Fitting a nanobody to an acylphosphatase

How can a binder satisfy exposed backbone groups, greasy side chains and positive charges on one small surface? That is the problem posed by this site on an Aquimarina acylphosphatase. All structures and binding outcomes here are computed rather than measured.

Target sequence: MTKHYNITVKGIVQGVWYRKNTLEKAKQLNINGFVMNMPNGDVYVEAEGTSKQLNDLLEWCATGPEFAQVDTVSFEESHMKSFTDFEIRH

Starting nanobody: EVQLVESGGGLVQPGGSLRLSCAASGYIYSQQPPGWYRQAPGKGREFVAAIQYNGNTNRADSVKGRFTISRDNSKNTVYLQMNSLRAEDTAVYYCAYDTDDPDVDDYWGQGTQVTVSS

Structure prediction before any mutation:
């Protein structure tokens, strides 16, 4: 069963290639959705997949890429938007 | 195509200051965060500082209180003010922009050497 998570990542997460690495991880996990930099300094992700896929993504988000320092990862379940790919949004 | 040119490095005594510049030629997408990164001999590159989308800055704990990143949007230039320099700050310093195009290799300049020695 496919679910939709809205994910917020706080920390040193912009200027560290977080978005590019999230895209790569999401494609590895077969997750659809998007990732973007937020004006408040956060990285924001919407992701759709099975509970297993989404939990694996959340676990990765807590670590992030080499340069990142992740302070918190929070998420909430929301309505399906039925994304067909994973992209970086502006 | 974007070209990045770092400058301002040099030899300085401990406790001294340097100001690095990163001039970008070509078009930079305004939402791509600029940053400074460094690589000491025999080590991997490490994060130094970046400007977030909102204009606020982040810095590695090792440089907090000593280094300040800034930008002049009118000159398409990013700066790193380095104060209270220590021997462990010796490295090649690189600037880069965190691009949002997964098919484009990250662009790094050749770097500028900073050497802190008495």
């Amino acid at each position: 069963m496919t679910k939709h998570y809205n994910i917020t990542v706080k920390g040193i997460v912009q200027g560290v290639w977080y978005r590019k690495n999230t895209l790569e991880k999401a494609k590895q996990l077969n997750i659809n959705g998007f990732v973007m930099n937020m004006p408040n300094g956060d990285v924001y992700v919407e992701a759709e997949g099975t509970s297993k896929q989404l939990n694996d993504l959340l676990e990765w988000c807590a670590t992030g890429p080499e340069f990142a320092q992740v302070d918190t990862v929070s998420f909430e379940e929301s309505h399906m938007k039925s994304f067909t790919d994973f992209e970086i949004r502006h | 195509e974007v070209q990045l040119v770092e400058s301002g490095g040099g030899l300085v005594q401990p406790g001294g200051s340097l100001r690095l510049s990163c001039a970008a030629s070509g078009y930079i997408y305004s939402q791509q965060p600029p940053g400074w990164y460094r690589q000491a001999p025999g080590k991997g590159r490490e994060f130094v500082a970046a400007i977030q989308y909102n204009g606020n800055t982040n810095r590695a704990d090792s440089v907090k209180g000593r280094f300040t990143i800034s930008r002049d949007n009118s000159k398409n230039t990013v700066y790193l003010q380095m104060n209270s320099l220590r021997a462990e700050d010796t490295a090649v310093y690189y600037c880069a922009y965190d691009t949002d195009d997964p098919d484009v290799d990250d662009y790094w300049g050749q770097g500028t050497q900073v050497t802190v020695s008495s």

Numbering runs sequentially along each chain, not by an antibody scheme. The site spans the target's Gln14–Trp17 loop, helix residues Arg19 and Lys20, and neighbors including Ile12, Pro39 and His90. Every swap is in the binder and is made on the template, the best design so far.

1. Ala50 in CDR2 grazes target Gln14 and Gly15, and Tyr97 in CDR3 grazes target Trp17. How does A50K with Y97F compare with the template?

Result: Its predicted binding falls far short, and no reliable pose emerges. A long, charged lysine may not fit beside the loop, though neither swap is tested alone.

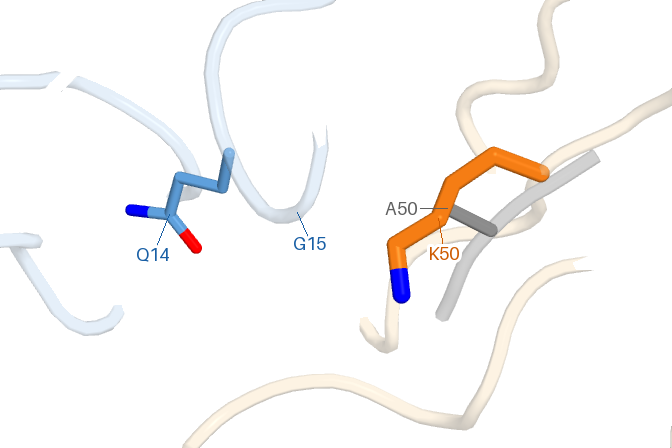
A50K beside target Gln14 and Gly15, with the old side chain gray, the new one orange and target residues blue. These views use one predicted model apiece and draw its polar contacts as dashes; a bond that most other predictions lack is treated as absent in the text.

2. Asn58 in CDR2 rests against target Ile12. Asp98 in CDR3 hydrogen-bonds to the target backbone from Gly15 to Trp17 and salt-bridges Arg19. Does N58I with D98F improve, impair or maintain binding?

Result: A large impairment is predicted, with no dependable pose. Phenylalanine cannot replace the carboxylate's bonds, making D98F the likelier culprit.

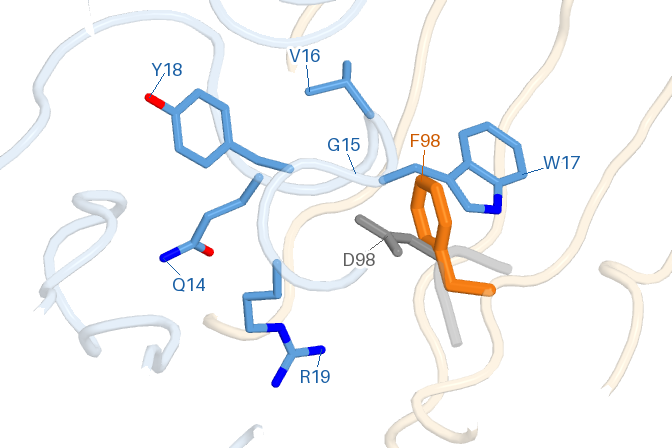
D98F with target residues Gln14 through Arg19.

3. Tyr97 skims target Trp17, while Asp106 in CDR3 hydrogen-bonds to it and salt-bridges target Lys20. Is Y97F with D106T likely to hurt?

Result: Yes, weaker binding is predicted. Phe97 remains peripheral, and Thr106 keeps the hydrogen bond but loses the salt bridge, a plausible cost.

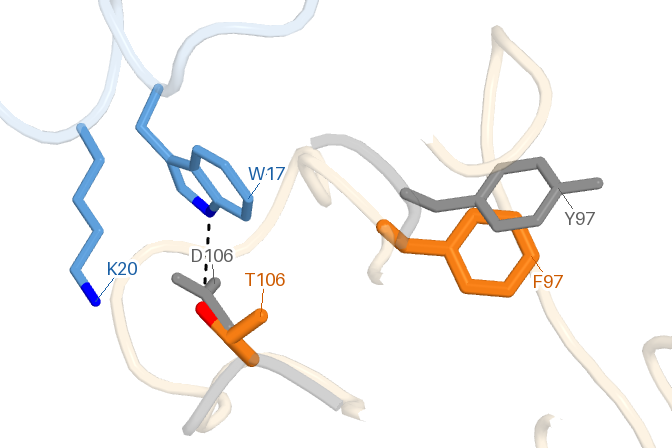
D106T and Y97F with target Trp17 and Lys20.

4. Tyr53 in CDR2 lies against target Met38 and Pro39, its backbone bonding to Gln14; Tyr97 brushes target Trp17. How does Y53K with Y97W compare?

Result: It falls short in predicted affinity. Lys53 makes no lasting contact and Trp97 adds little, suggesting that the lost ring at 53 matters.

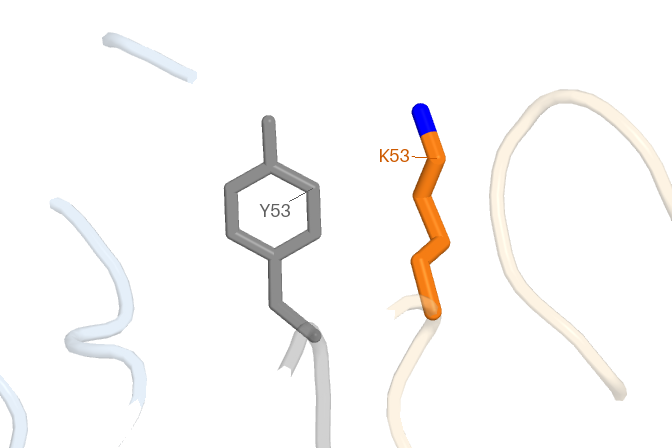
Y53K, with the old binder laid onto the new pose and no target residue near enough to draw.

5. Asn58 touches target Ile12. What should N58Y do to binding?

Result: It is predicted to impair it. Tyrosine still meets Ile12, but binder Phe47 loses target Val16 and binder Pro33 leaves the loop. The bulky ring may nudge the interface apart.

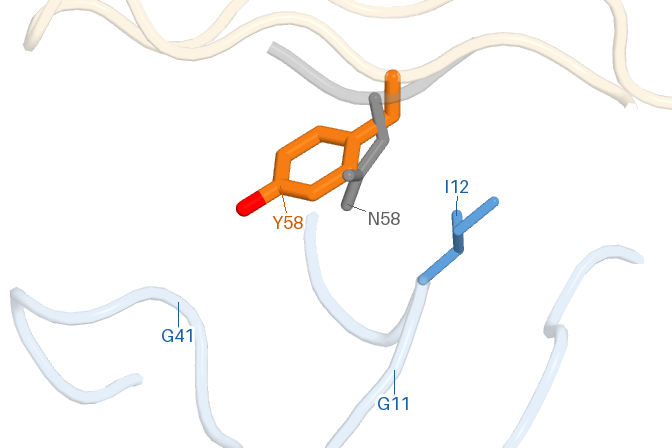
N58Y with target Gly11, Ile12 and Gly41.

6. Asn54 in CDR2 sits against target Pro39 and hydrogen-bonds to its backbone. Would N54R hurt?

Result: Yes, the prediction is worse. Arginine keeps the packing without the hydrogen bond, perhaps because its donor groups reach too far.

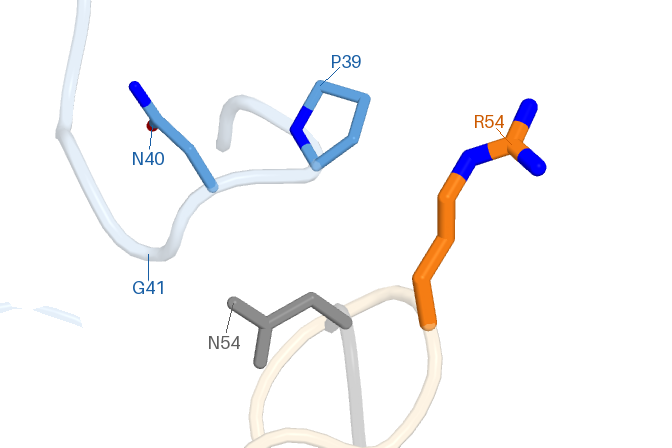
N54R with target Pro39, Asn40 and Gly41.

7. Gln52 in CDR2 contacts target Gln14, and Pro102 in CDR3 contacts target Leu23. How does Q52N with P102G measure up?

Result: Predicted binding falls far below the template's, without a trustworthy pose. Shorter reach at 52 or a floppier CDR3 could be responsible.

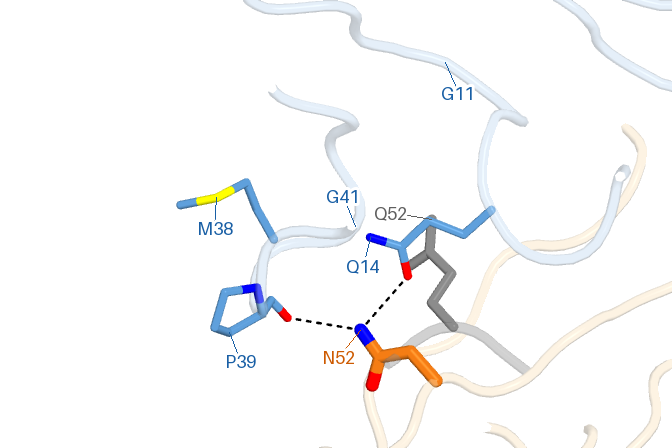
Q52N with target Gly11, Gln14, Met38 and Pro39.

8. Tyr53 covers target Met38 and Pro39 and bonds to Gln14 through its backbone. Estimate the effect of Y53G.

Result: Binding is predicted to suffer greatly, and the pose is uncertain. This lone swap suggests that the side chain supplies important packing or steadies CDR2.

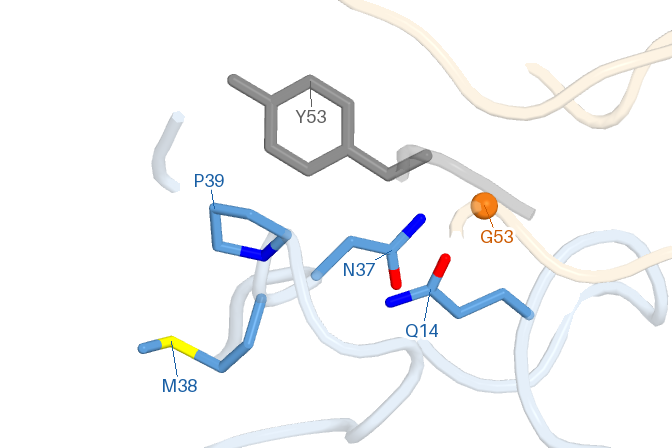
Y53G with target Gln14 and Asn37 through Pro39.

9. Ala50 lightly touches target Gln14 and Gly15, as Tyr97 does target Trp17. Is A50T with Y97L likely to hurt?

Result: No, it is predicted to help, and both swaps enter the template. Thr50 also skims Ile12 and Val16, perhaps filling a small gap, while Leu97 stays marginal. Binder Gln32 gains Gly15, but Pro33 leaves the loop and Asp98 loses one bond, so contacts do not fully explain the gain.

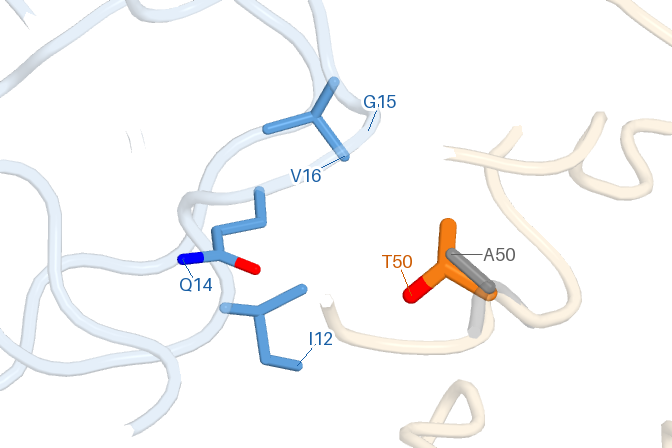
A50T with target Ile12, Gln14, Gly15 and Val16.

10. Asn58 meets target Ile12, and Asp100 in CDR3 hydrogen-bonds to target His90. How does N58P with D100T compare?

Result: It outperforms the template in predicted binding, and both swaps are kept. Pro58 retains Ile12 and may stiffen the backbone. Thr100 trades the hydrogen bond for packing against Arg19, Ile88 and His90, while binder Gln31 gains bonds to Arg19. Either swap could be responsible.

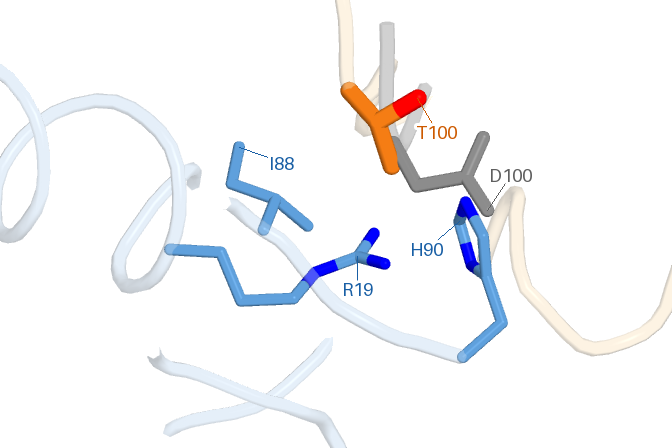
D100T with target Arg19, Ile88 and His90.

11. Asn54 now hydrogen-bonds to the backbone of target Asn40, and Arg59 in CDR2 grazes target Ile12. Does N54L with R59F improve, impair or maintain binding?

Result: A large impairment is predicted. Leu54 touches Pro39 without a hydrogen bond, Phe59 remains peripheral, and binder Tyr53 loses its bond to Gln14. Removing the amide may unsettle CDR2.

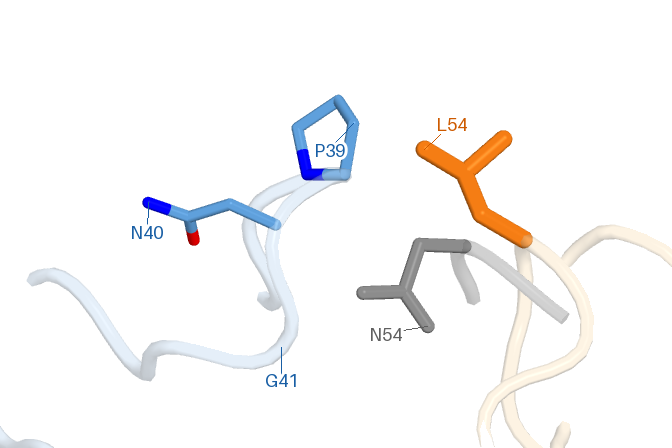
N54L with target Pro39, Asn40 and Gly41.

12. Pro33 in CDR1 sits against target Gln14 and Gly15, and Tyr53 spans target Asn37 to Pro39. Would P33H with Y53R hurt?

Result: Yes, severely in the prediction, which yields no reliable pose. Histidine may crowd the loop, or arginine may substitute poorly for a ring.

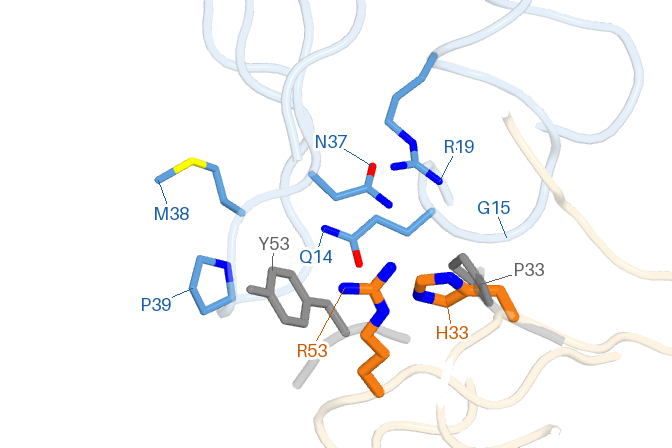
P33H and Y53R with target Gln14, Gly15, Arg19 and Asn37 through Pro39.

13. Tyr53 lies along target Asn37 to Pro39, while Asp98 engages the target loop backbone and Arg19. How does Y53M with D98Y compare?

Result: Predicted affinity falls far short, and the pose shifts. Met53 keeps much of the packing. Tyr98 hydrogen-bonds to Arg19 but loses the salt bridge and loop bonds, probably the greater cost.

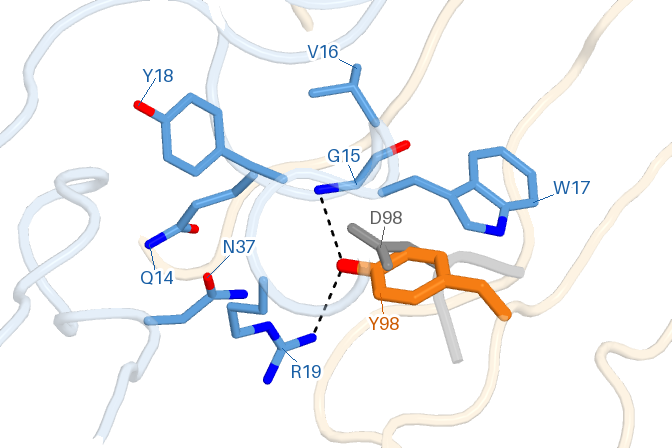
D98Y with target Gln14 through Arg19 and Asn37.

14. Tyr53 contacts target Asn37, Met38 and Pro39, and its backbone bonds to Gln14. Estimate the effect of Y53W.

Result: Binding is predicted to improve, and Trp53 joins the template. It keeps the same partners, although binder Gln31 loses one bond to Arg19. The broader ring may cover this patch more fully.

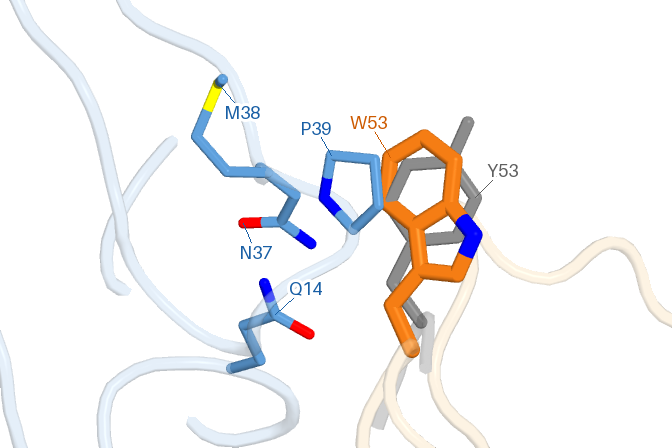
Y53W with target Gln14 and Asn37 through Pro39.

15. Asn54 bonds to the target backbone at Pro39 and Asn40, and Thr100 nestles against target Ile88 and His90. Is N54L with T100Y likely to hurt?

Result: Yes, a large loss is predicted. Leu54 gives up both bonds, Tyr100 retains only His90, and binder Gln31 releases Arg19. Lost polarity at 54 and added bulk at 100 may both contribute.

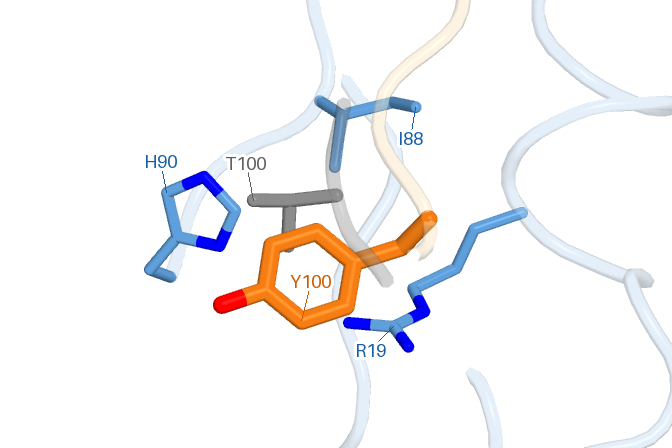
T100Y with target Arg19, Ile88 and His90.

16. Thr99 in CDR3 only brushes target Arg19. How does T99V compare?

Result: It falls short in predicted binding. Valine skims Trp17 and Lys20 instead, while binder Thr50 and Gln52 lose packing against the loop. The hydroxyl may help shape CDR3, though the contacts leave this unclear.

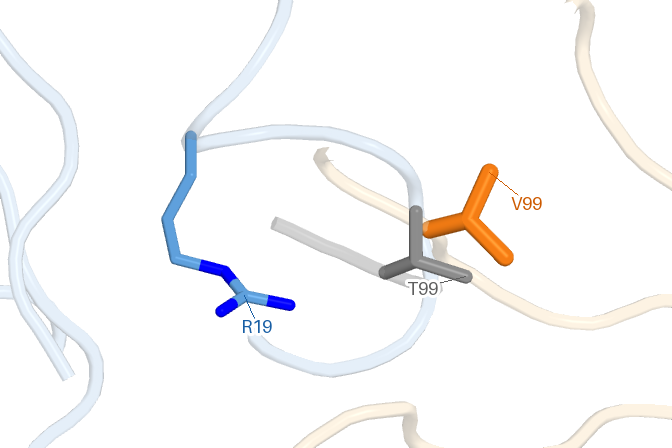
T99V with target Arg19.

17. Pro33 rests on target Gln14 and Gly15, and Pro58 on target Ile12. What should P33F with P58A do to binding?

Result: It is predicted to impair it greatly. Phe33 finds no stable contact, Ala58 still reaches Ile12, and binder Gln31 loses its bond to Arg19. Removing two prolines may loosen the binder's loops.

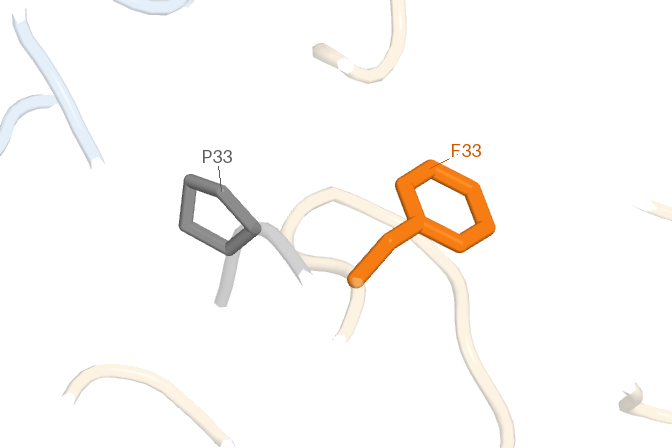
P33F, with the old binder laid onto the new pose and no target residue near enough to draw.

18. Trp53 covers target Asn37 to Pro39, and Asp98 holds the target loop backbone and Arg19. Would W53F with D98G hurt?

Result: Yes, predicted binding is far worse, with no credible pose. Losing the carboxylate is the likelier cause, though the smaller ring may contribute.

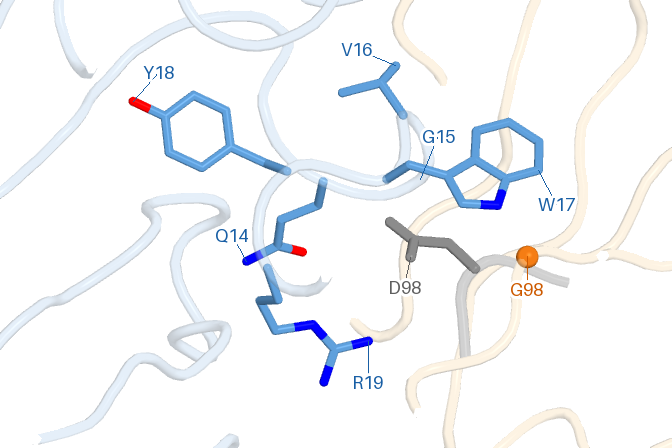
D98G with target residues Gln14 through Arg19.

The best overall is design 14, carrying A50T, Y53W, N58P, Y97L and D100T. It is predicted to bind far better than the start, with a confidently modelled interface.

Final nanobody: EVQLVESGGGLVQPGGSLRLSCAASGYIYSQQPPGWYRQAPGKGREFVATIQWNGNTPRADSVKGRFTISRDNSKNTVYLQMNSLRAEDTAVYYCALDTTDPDVDDYWGQGTQVTVSS

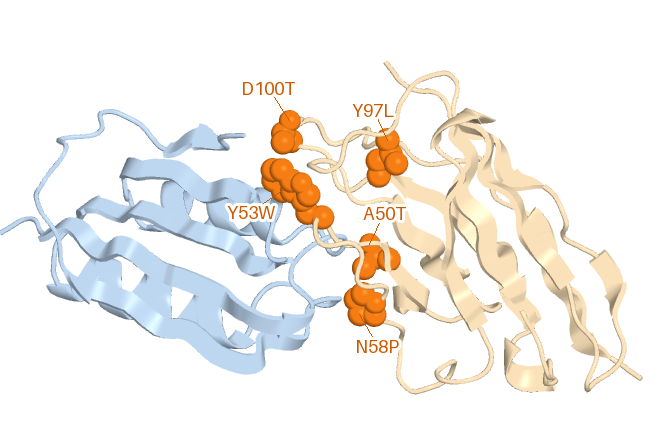
The final complex, with the target pale blue, the binder pale orange and side chains differing from the start as orange spheres.

What does this target want? The predictions favor aspartate at binder position 98, bonding to the target's Gly15–Trp17 backbone and Arg19, although it is only ever replaced alongside another swap. Single swaps support a broad aromatic at 53, preferably tryptophan, and asparagine at 54 to bond to the Pro39–Asn40 backbone. Paired swaps suggest compact residues at 33, 50, 58 and 100, and an acid at 106 facing target Lys20. Binder Tyr37, Phe47 and Trp108, never varied, supply aromatic packing around target Ile12, Val16, Trp17 and Phe67.

The predictions argue against glycine at 53, bulk at 58, valine for Thr99, and long positive side chains at 50, 53 or 54. Above all, they favor preserving the polar groups that meet the target's backbone.